# Fitting a small sheet to a Paenibacillus GP-PDE protein

The surface covered here is mostly one face of a helix, along with a neighbouring patch that offers an aspartate, a tryptophan and some exposed backbone. It belongs to a GP-PDE domain-containing protein from Paenibacillus, and a 71-residue minibinder lays its strands across it.

Target sequence: MKPCRIIAHTGCEATPYNSAASCEKGYKAGADVLEVDVRATKDGIPVLYHDDEPDLSRYSYDELPAAGLGSVETLETVLRLLRGKKAAFNLDLKTLPAYEAATRVITELQVWDQIYFTGLTDALAGSDAARHVIWNAPAAAPHLTDAAYEEQTLAWCQYARQSGFAGINVQYASCRTSLVRCARQHGLAVWVFTLPADQAVITKYMDMGVDAVSVMDVTYCSQLRREWLHDRLEGRLSEKI

Starting binder: MPKIKRNEDGKPLMIKAEYNGKPYVVIRTKSGLLVLIAQKSVEAIAKKFGYDVEDLTQDQLDKIVKEYRSQ

This is the structural model for those sequences.
């Protein structure tokens, strides 16, 4: 039984959002994937920033301090921090220029094997980069019948598979066991976001067999995963005896 | 390689698919819904409305999905 991966949502472990500290503390707390939001400056520098305002594409990187944006981290800084380590990054693309800027840095640093993309990724369908994409599915209506849910999620799985994407990223409340089964039949990973620091919720999705869970409390989720794995291993050994 | 037809945001409008060994199409509606429809059904409805199956607009795709669901 393979344990699910832990994605550190940016700002994890009470760190500033979109910071090198967020990536470092998430990694040290046991995350397998570090999530950040990516945008591009006017001169094509990939930077970590969530909001549409201010519009960072109106500034070169060197103009950011004078605009009150001097604390904005570059993507390169965080990639170098964890380059060659066993962690990956989830680059949540906020614009297409962010993708273009990020690929230059990823290629230069030779870290493509540590990269996933989420966010604005539909434009990548059918491209070579599609194999790095975990596609953001829409939220499912909460009261769909099993049949309607399965019909909708079959369309999601077909879309993601035919786009060449590696998986599906979905709000945890929109993820039922039938989606996990359908995605597995299509060779797709299932990632869920963002789980509260609640043992029942986290355990439910680990038992469901999702491939990754996104959390703000990586330390707590890491502890629950260790306990979950230990309980499963002890149960299997008892059955064999 | 054929280019995927896309909306203003670069999102694919149609993607070829396969289900149970038969050709299907995934269509994105204007509202963002993804609908899986048998290719023969898309072709038949497009012909009924006089649409060019090789050059469907977003409005025509929405009408195809609406017609399909009414059957």
């Amino acid at each position: 039984m393979k344990p699910c991966r832990i994605i550190a949502h940016t700002g994890c472990e009470a760190t500033p959002y979109n910071s090198a500290a967020s990536c470092e503390k998430g990694y040290k707390a046991g995350a397998d994937v570090l999530e950040v939001d990516v945008r591009a400056t006017k001169d094509g520098i990939p930077v970590l920033y969530h909001d549409d305002e201010p519009d960072l594409s109106r500034y070169s990187y060197d103009e950011l301090p004078a605009a009150g944006l001097g604390s904005v981290e570059t993507l390169e800084t965080v990639l170098r921090l964890l380059r060659g380590k066993k962690a990956a990054f989830n680059l949540d693309l906020k614009t297409l220029p962010a993708y273009e800027a990020a690929t230059r840095v990823i290629t230069e640093l030779q870290v493509w094997d540590q990269i996933y993309f989420t966010g604005l990724t539909d434009a990548l369908a059918g491209s070579d980069a599609a194999r790095h994409v975990i596609w953001n599915a829409p939220a499912a209506a909460p009261h769909l019948t099993d049949a309607a849910y399965e019909e909708q999620t079959l369309a999601w799985c077909q879309y993601a598979r035919q786009s060449g994407f590696a998986g599906i990223n979905v709000q945890y409340a929109s993820c039922r066991t039938s989606l996990v089964r359908c995605a597995r039949q299509h060779g797709l990973a299932v990632w869920v976001f963002t789980l509260p620091a609640d043992q029942a919720v986290i355990t439910k999705y680990m038992d469901m067999g999702v491939d990754a869970v996104s959390v703000m409390d990586v330390t707590y989720c890491s502890q629950l995963r260790r306990e979950w794995l230990h309980d499963r291993l002890e149960g299997r050994l008892s059955e064999k005896i | 390689m054929p280019k995927i037809k896309r909306n203003e945001d670069g999102k694919p409008l149609m993607i070829k698919a396969e289900y149970n060994g038969k050709p299907y199409v995934v269509i994105r509606t204007k509202s963002g819904l993804l609908v899986l429809i048998a290719q023969k059904s898309v072709e038949a409805i497009a012909k009924k409305f006089g649409y060019d199956v090789e050059d469907l607009t977003q409005d025509q795709l929405d009408k195809i999905v609406k017609e399909y669901r009414s059957q």

All structures and outcomes here are computed predictions, with no experiment behind them. Each candidate edits the binder that is the running best, initially the starting design.

## The strands along the target helix

Problem: What does L36M do to predicted affinity for the target?

Solution: It lowers it sharply. Binder L36, on the fourth strand, rests against target L154, A155 and Q158. With methionine, no reliable binding pose emerges. Both side chains are hydrophobic, so leucine's branched, less flexible shape may be what suits this spot.

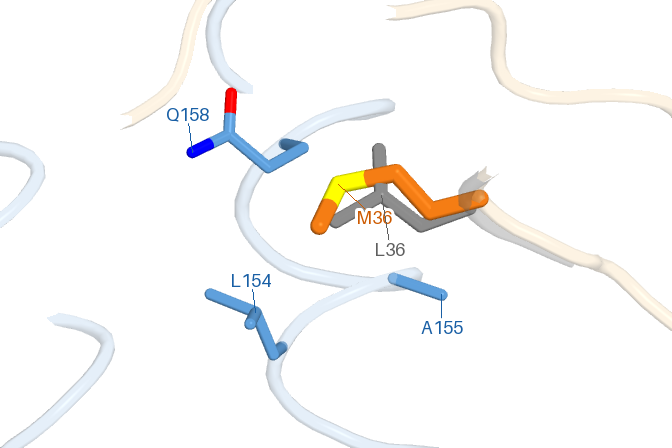
L36M beside target L154, A155 and Q158, with the old side chain gray, the new one orange and target residues blue. In every panel, a dashed line is a polar contact in that particular model; the discussion ignores those that don't recur across predictions.

Problem: What is the expected binding outcome of E18S relative to the running best?

Solution: Likely much impaired. Binder E18, on the second strand, hydrogen bonds to target Q158 through its backbone. Serine has the same backbone, yet the variant cannot be placed with confidence, so that contact alone does not explain the loss.

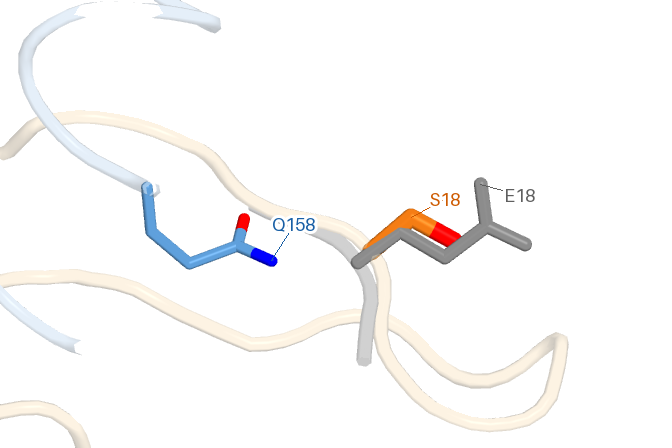
E18S overlaid on the earlier pose, beside target Q158.

Problem: Is predicted binding diminished in the K11V+M14Y+Y51F variant?

Solution: No, it is greatly enhanced, and this becomes the running best. Binder V11 touches target D122, as the loop's lysine did, while positions 14 and 51 make no lasting target contact before or after. Elsewhere, binder L34 gains target W156 and binder I4 loosens from target A125. The binder may settle differently, but no single edit can take the credit.

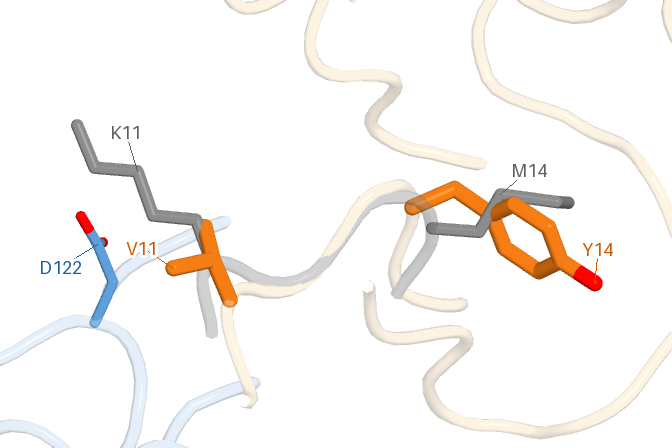
K11V and M14Y, shown with target D122.

Problem: Is the I15L+V26F+I37V variant a weaker or stronger partner for the target?

Solution: Much weaker, the prediction suggests. Binder I15 lies against target Y159, Q162 and S163, and binder V26 against Q158 and Y159, while I37 has no regular partner. The variant finds no convincing pose. Phenylalanine may crowd the helix, though the other edits could contribute.

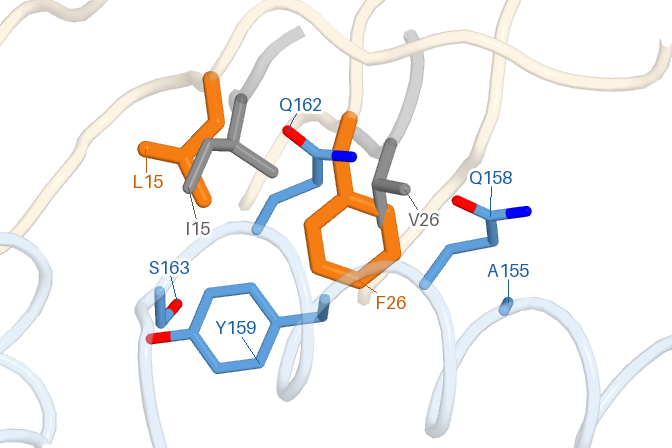
I15L and V26F with target A155, Q158, Y159, Q162 and S163.

## Between the aspartate and the helix

Problem: Weaker or stronger: the binder with G10F+R28K+L34R?

Solution: Far weaker in the model, with no dependable pose. In the running best, binder G10 grazes the target, R28 forms a salt bridge with target D122 and a hydrogen bond to Y159, and binder L34 nestles against target W135, W156 and Y159. Lysine may fail to reproduce arginine's two links, and a charge at position 34 may be costly to bury.

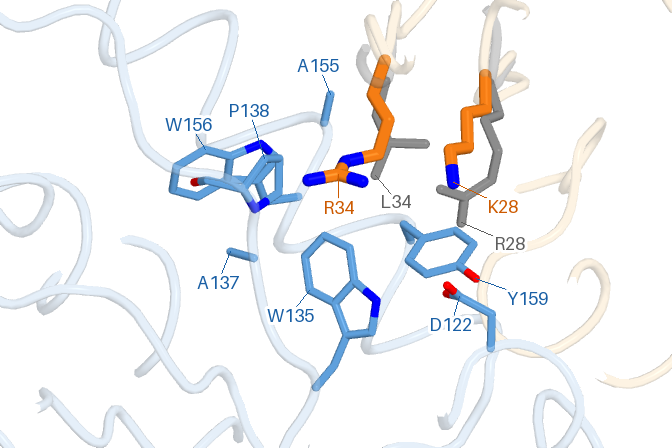
L34R and R28K overlaid on the earlier pose, with target D122, W135, A137, P138, A155, W156 and Y159.

Problem: What does E18L do to modelled affinity?

Solution: It lowers it steeply. The pose that bonds binder E18's backbone to target Q158 gives way to an uncertain one. Since both serine and leucine fare badly, glutamate's charge may matter in a way the contacts do not reveal.

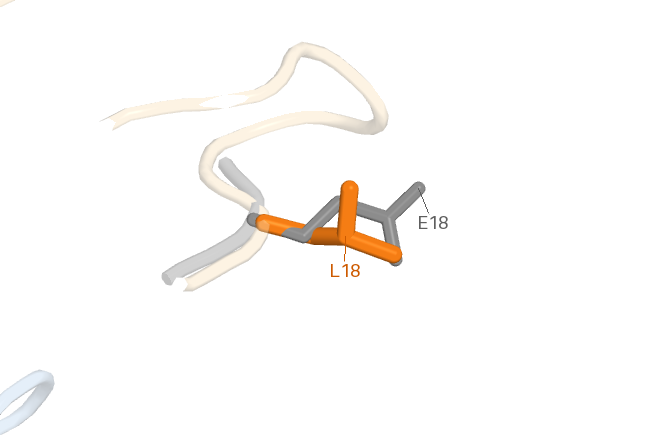
E18L overlaid on the earlier pose.

Problem: How is I4L+V11K+P12V expected to bind relative to the running best?

Solution: Likely far less well. Binder L4 picks up target A125, and binder R6 and A17 add contacts too. However, the restored K11 only brushes target D122, and V12 keeps target Y159 but loses proline's contact with D122. The loop's fit around that aspartate, perhaps stiffened by proline, may outweigh the gains.

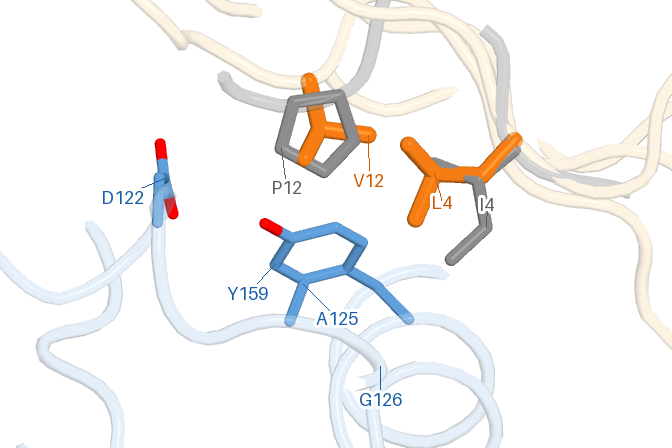
P12V and I4L with target D122, A125, G126 and Y159.

Problem: Is computed binding diminished with P12D+E18Q+Y19V?

Solution: Yes, severely, and no clear pose remains. The original residues meet target D122 and Y159, Q158, and L154, respectively. An aspartate at binder position 12 could repel target D122, but the accompanying edits prevent a firm diagnosis.

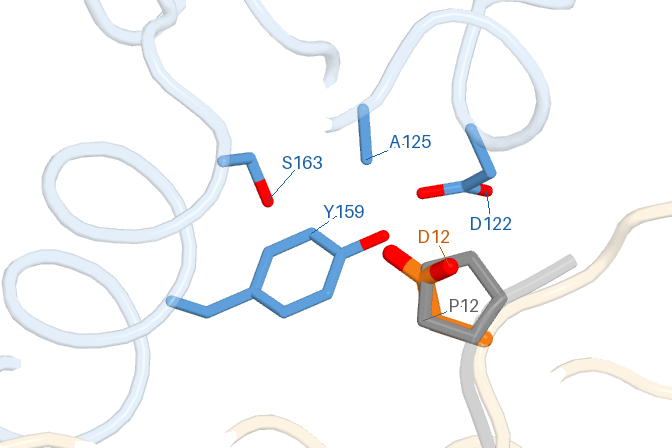
P12D overlaid on the earlier pose, with target D122, A125, Y159 and S163.

## The periphery and the second strand

Problem: Does K66E make a weaker or stronger partner for the target?

Solution: Stronger, by prediction, and the edit joins the running best. Position 66, in the binder's second helix, has no persistent target contact as either lysine or glutamate. Reversing the charge might help the fold or the overall electrostatics, but the contacts offer no explanation.

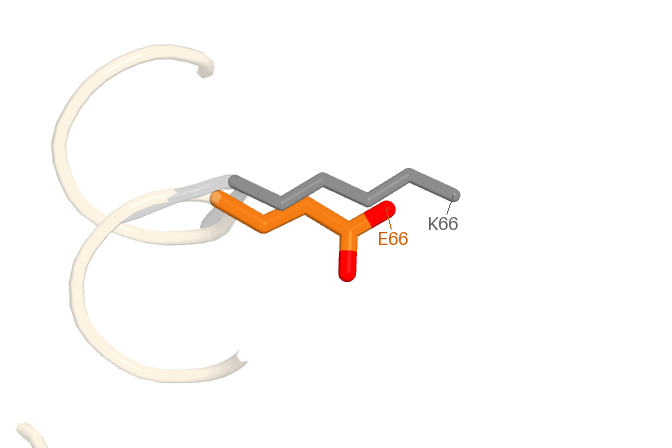
A close view of K66E on the binder.

Problem: Weaker or stronger: the binder with V11T+A17S+E18Y?

Solution: Predicted to be much weaker. Binder V11 sits against target D122, and binder A17 against target Q158 and Q162. The variant has no trustworthy placement. New hydroxyls may go unsatisfied in these close contacts, although replacing E18 could be enough by itself.

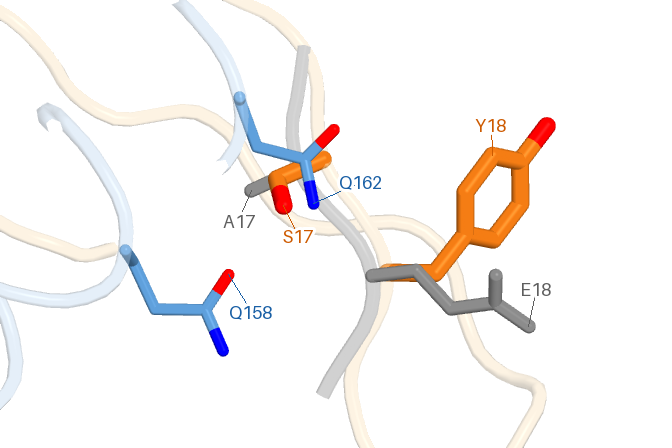
A17S and E18Y overlaid on the earlier pose, with target Q158 and Q162.

Problem: What does K3Y do to predicted affinity?

Solution: It lowers it greatly. Binder K3, in a loop near the chain's start, only skims target Q162. Tyrosine makes no lasting contact, and the binder shifts position. Losing so faint a contact does not readily account for the drop.

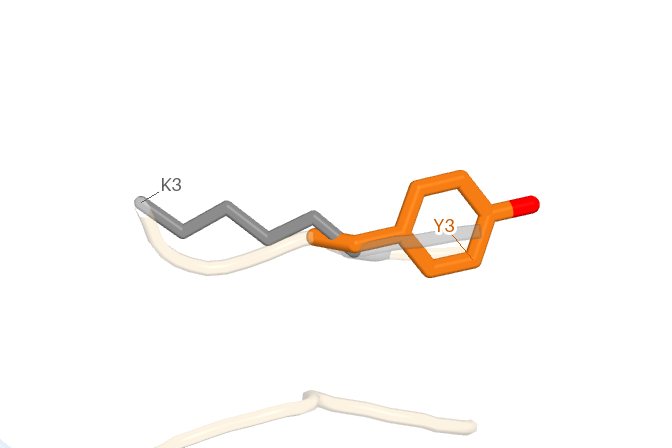
K3Y, with the earlier binder overlaid on the variant's pose.

Problem: What binding outcome is expected for D9L+A17H+E18N against the running best?

Solution: Likely heavily impaired, with the pose left unresolved. Binder D9 lightly touches target L96 and A123, while binder A17 and E18 lie along the target helix. Histidine may be too large for alanine's space, but its effect cannot be separated from the loss of both acidic side chains.

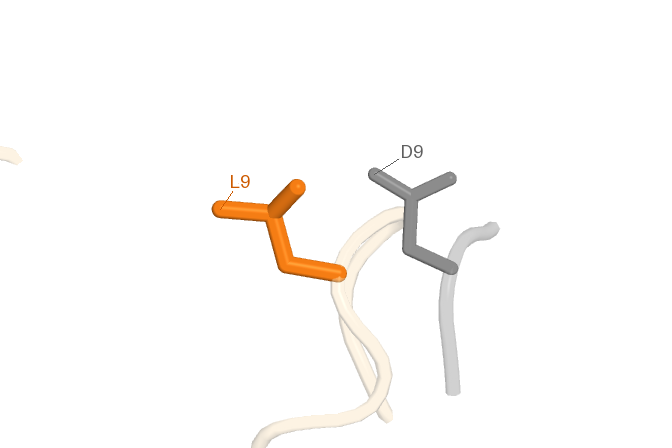
D9L overlaid on the earlier pose.

## Around the target's tyrosine

Problem: Is modelled binding diminished in the R28L variant?

Solution: Yes, by a wide margin. Leucine on the third strand loses both the salt bridge to target D122 and the hydrogen bond to target Y159. The binder moves, taking its V26 off target Y159 and its L36 off target A155. This lone edit suggests that arginine holds the sheet in position.

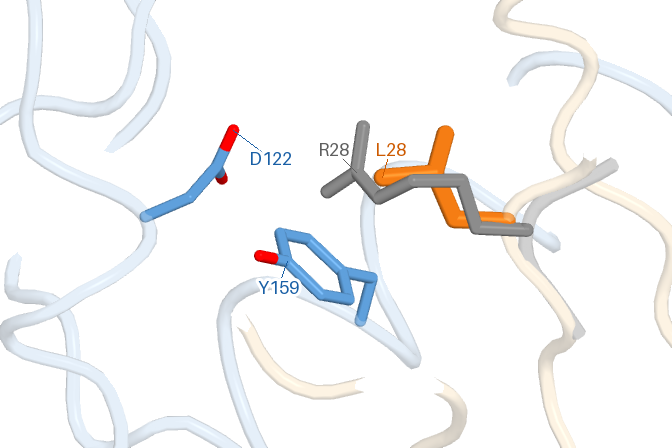
R28L with target D122 and Y159.

Problem: Is the E18R+Y19H+R28Q variant a weaker or stronger partner?

Solution: Far weaker, it appears from the model, which yields no credible pose. Glutamine cannot form binder R28's salt bridge, histidine may cover target L154 less well than binder Y19 does, and position 18 reverses charge. Any of these could contribute.

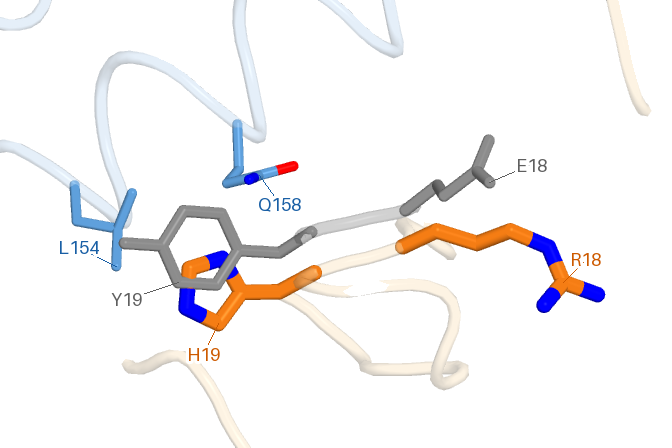
Y19H and E18R with target L154 and Q158.

Problem: Weaker or stronger: the binder with I15Q?

Solution: Weaker, as computed. Glutamine keeps isoleucine's contacts with target Y159 and Q162 and trades packing against S163 for a hydrogen bond, while binder A17 loses target Q158. The new bond probably does not repay the cost of stripping water from a polar side chain.

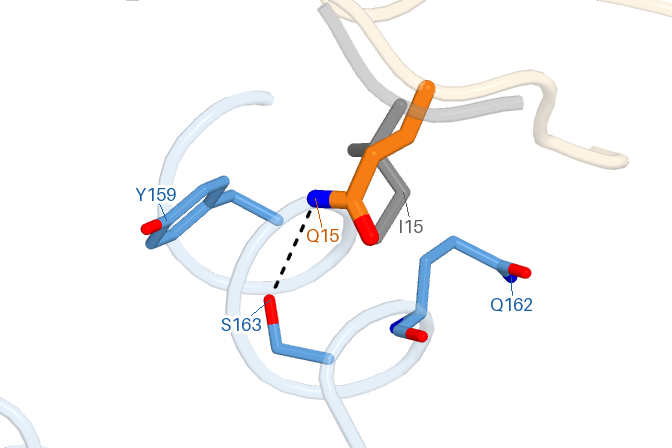
I15Q with target Y159, Q162 and S163.

## The whole interface

The best design carries K11V+M14Y+Y51F+K66E and is predicted to bind far better than the start.

Final binder: MPKIKRNEDGVPLYIKAEYNGKPYVVIRTKSGLLVLIAQKSVEAIAKKFGFDVEDLTQDQLDKIVEEYRSQ

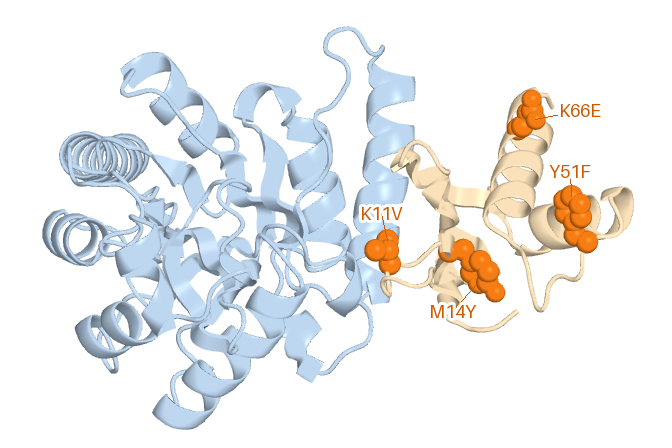
The final complex, with the target pale blue, the binder pale orange and side chains that differ from the start as orange spheres.

The predictions favor a binder with arginine at 28, linking target D122 and Y159, and with compact nonpolar side chains along the target helix: I15, A17, V26 and L36. Binder L34 meets target W135 and Y159, and binder Y19 covers target L154. In the loop, V11 and P12 fit against target D122, while nearby binder R6 bonds to the backbone of target A125.

They also favor glutamate at binder positions 18 and 66 and lysine at 3, for reasons the contacts leave open. They argue against removing R28, putting glutamine at 15 or even swapping L36 for methionine. Extra bulk at 17 or 26 and charge at 12 or 34 also look unwise, though that evidence comes only from combined edits.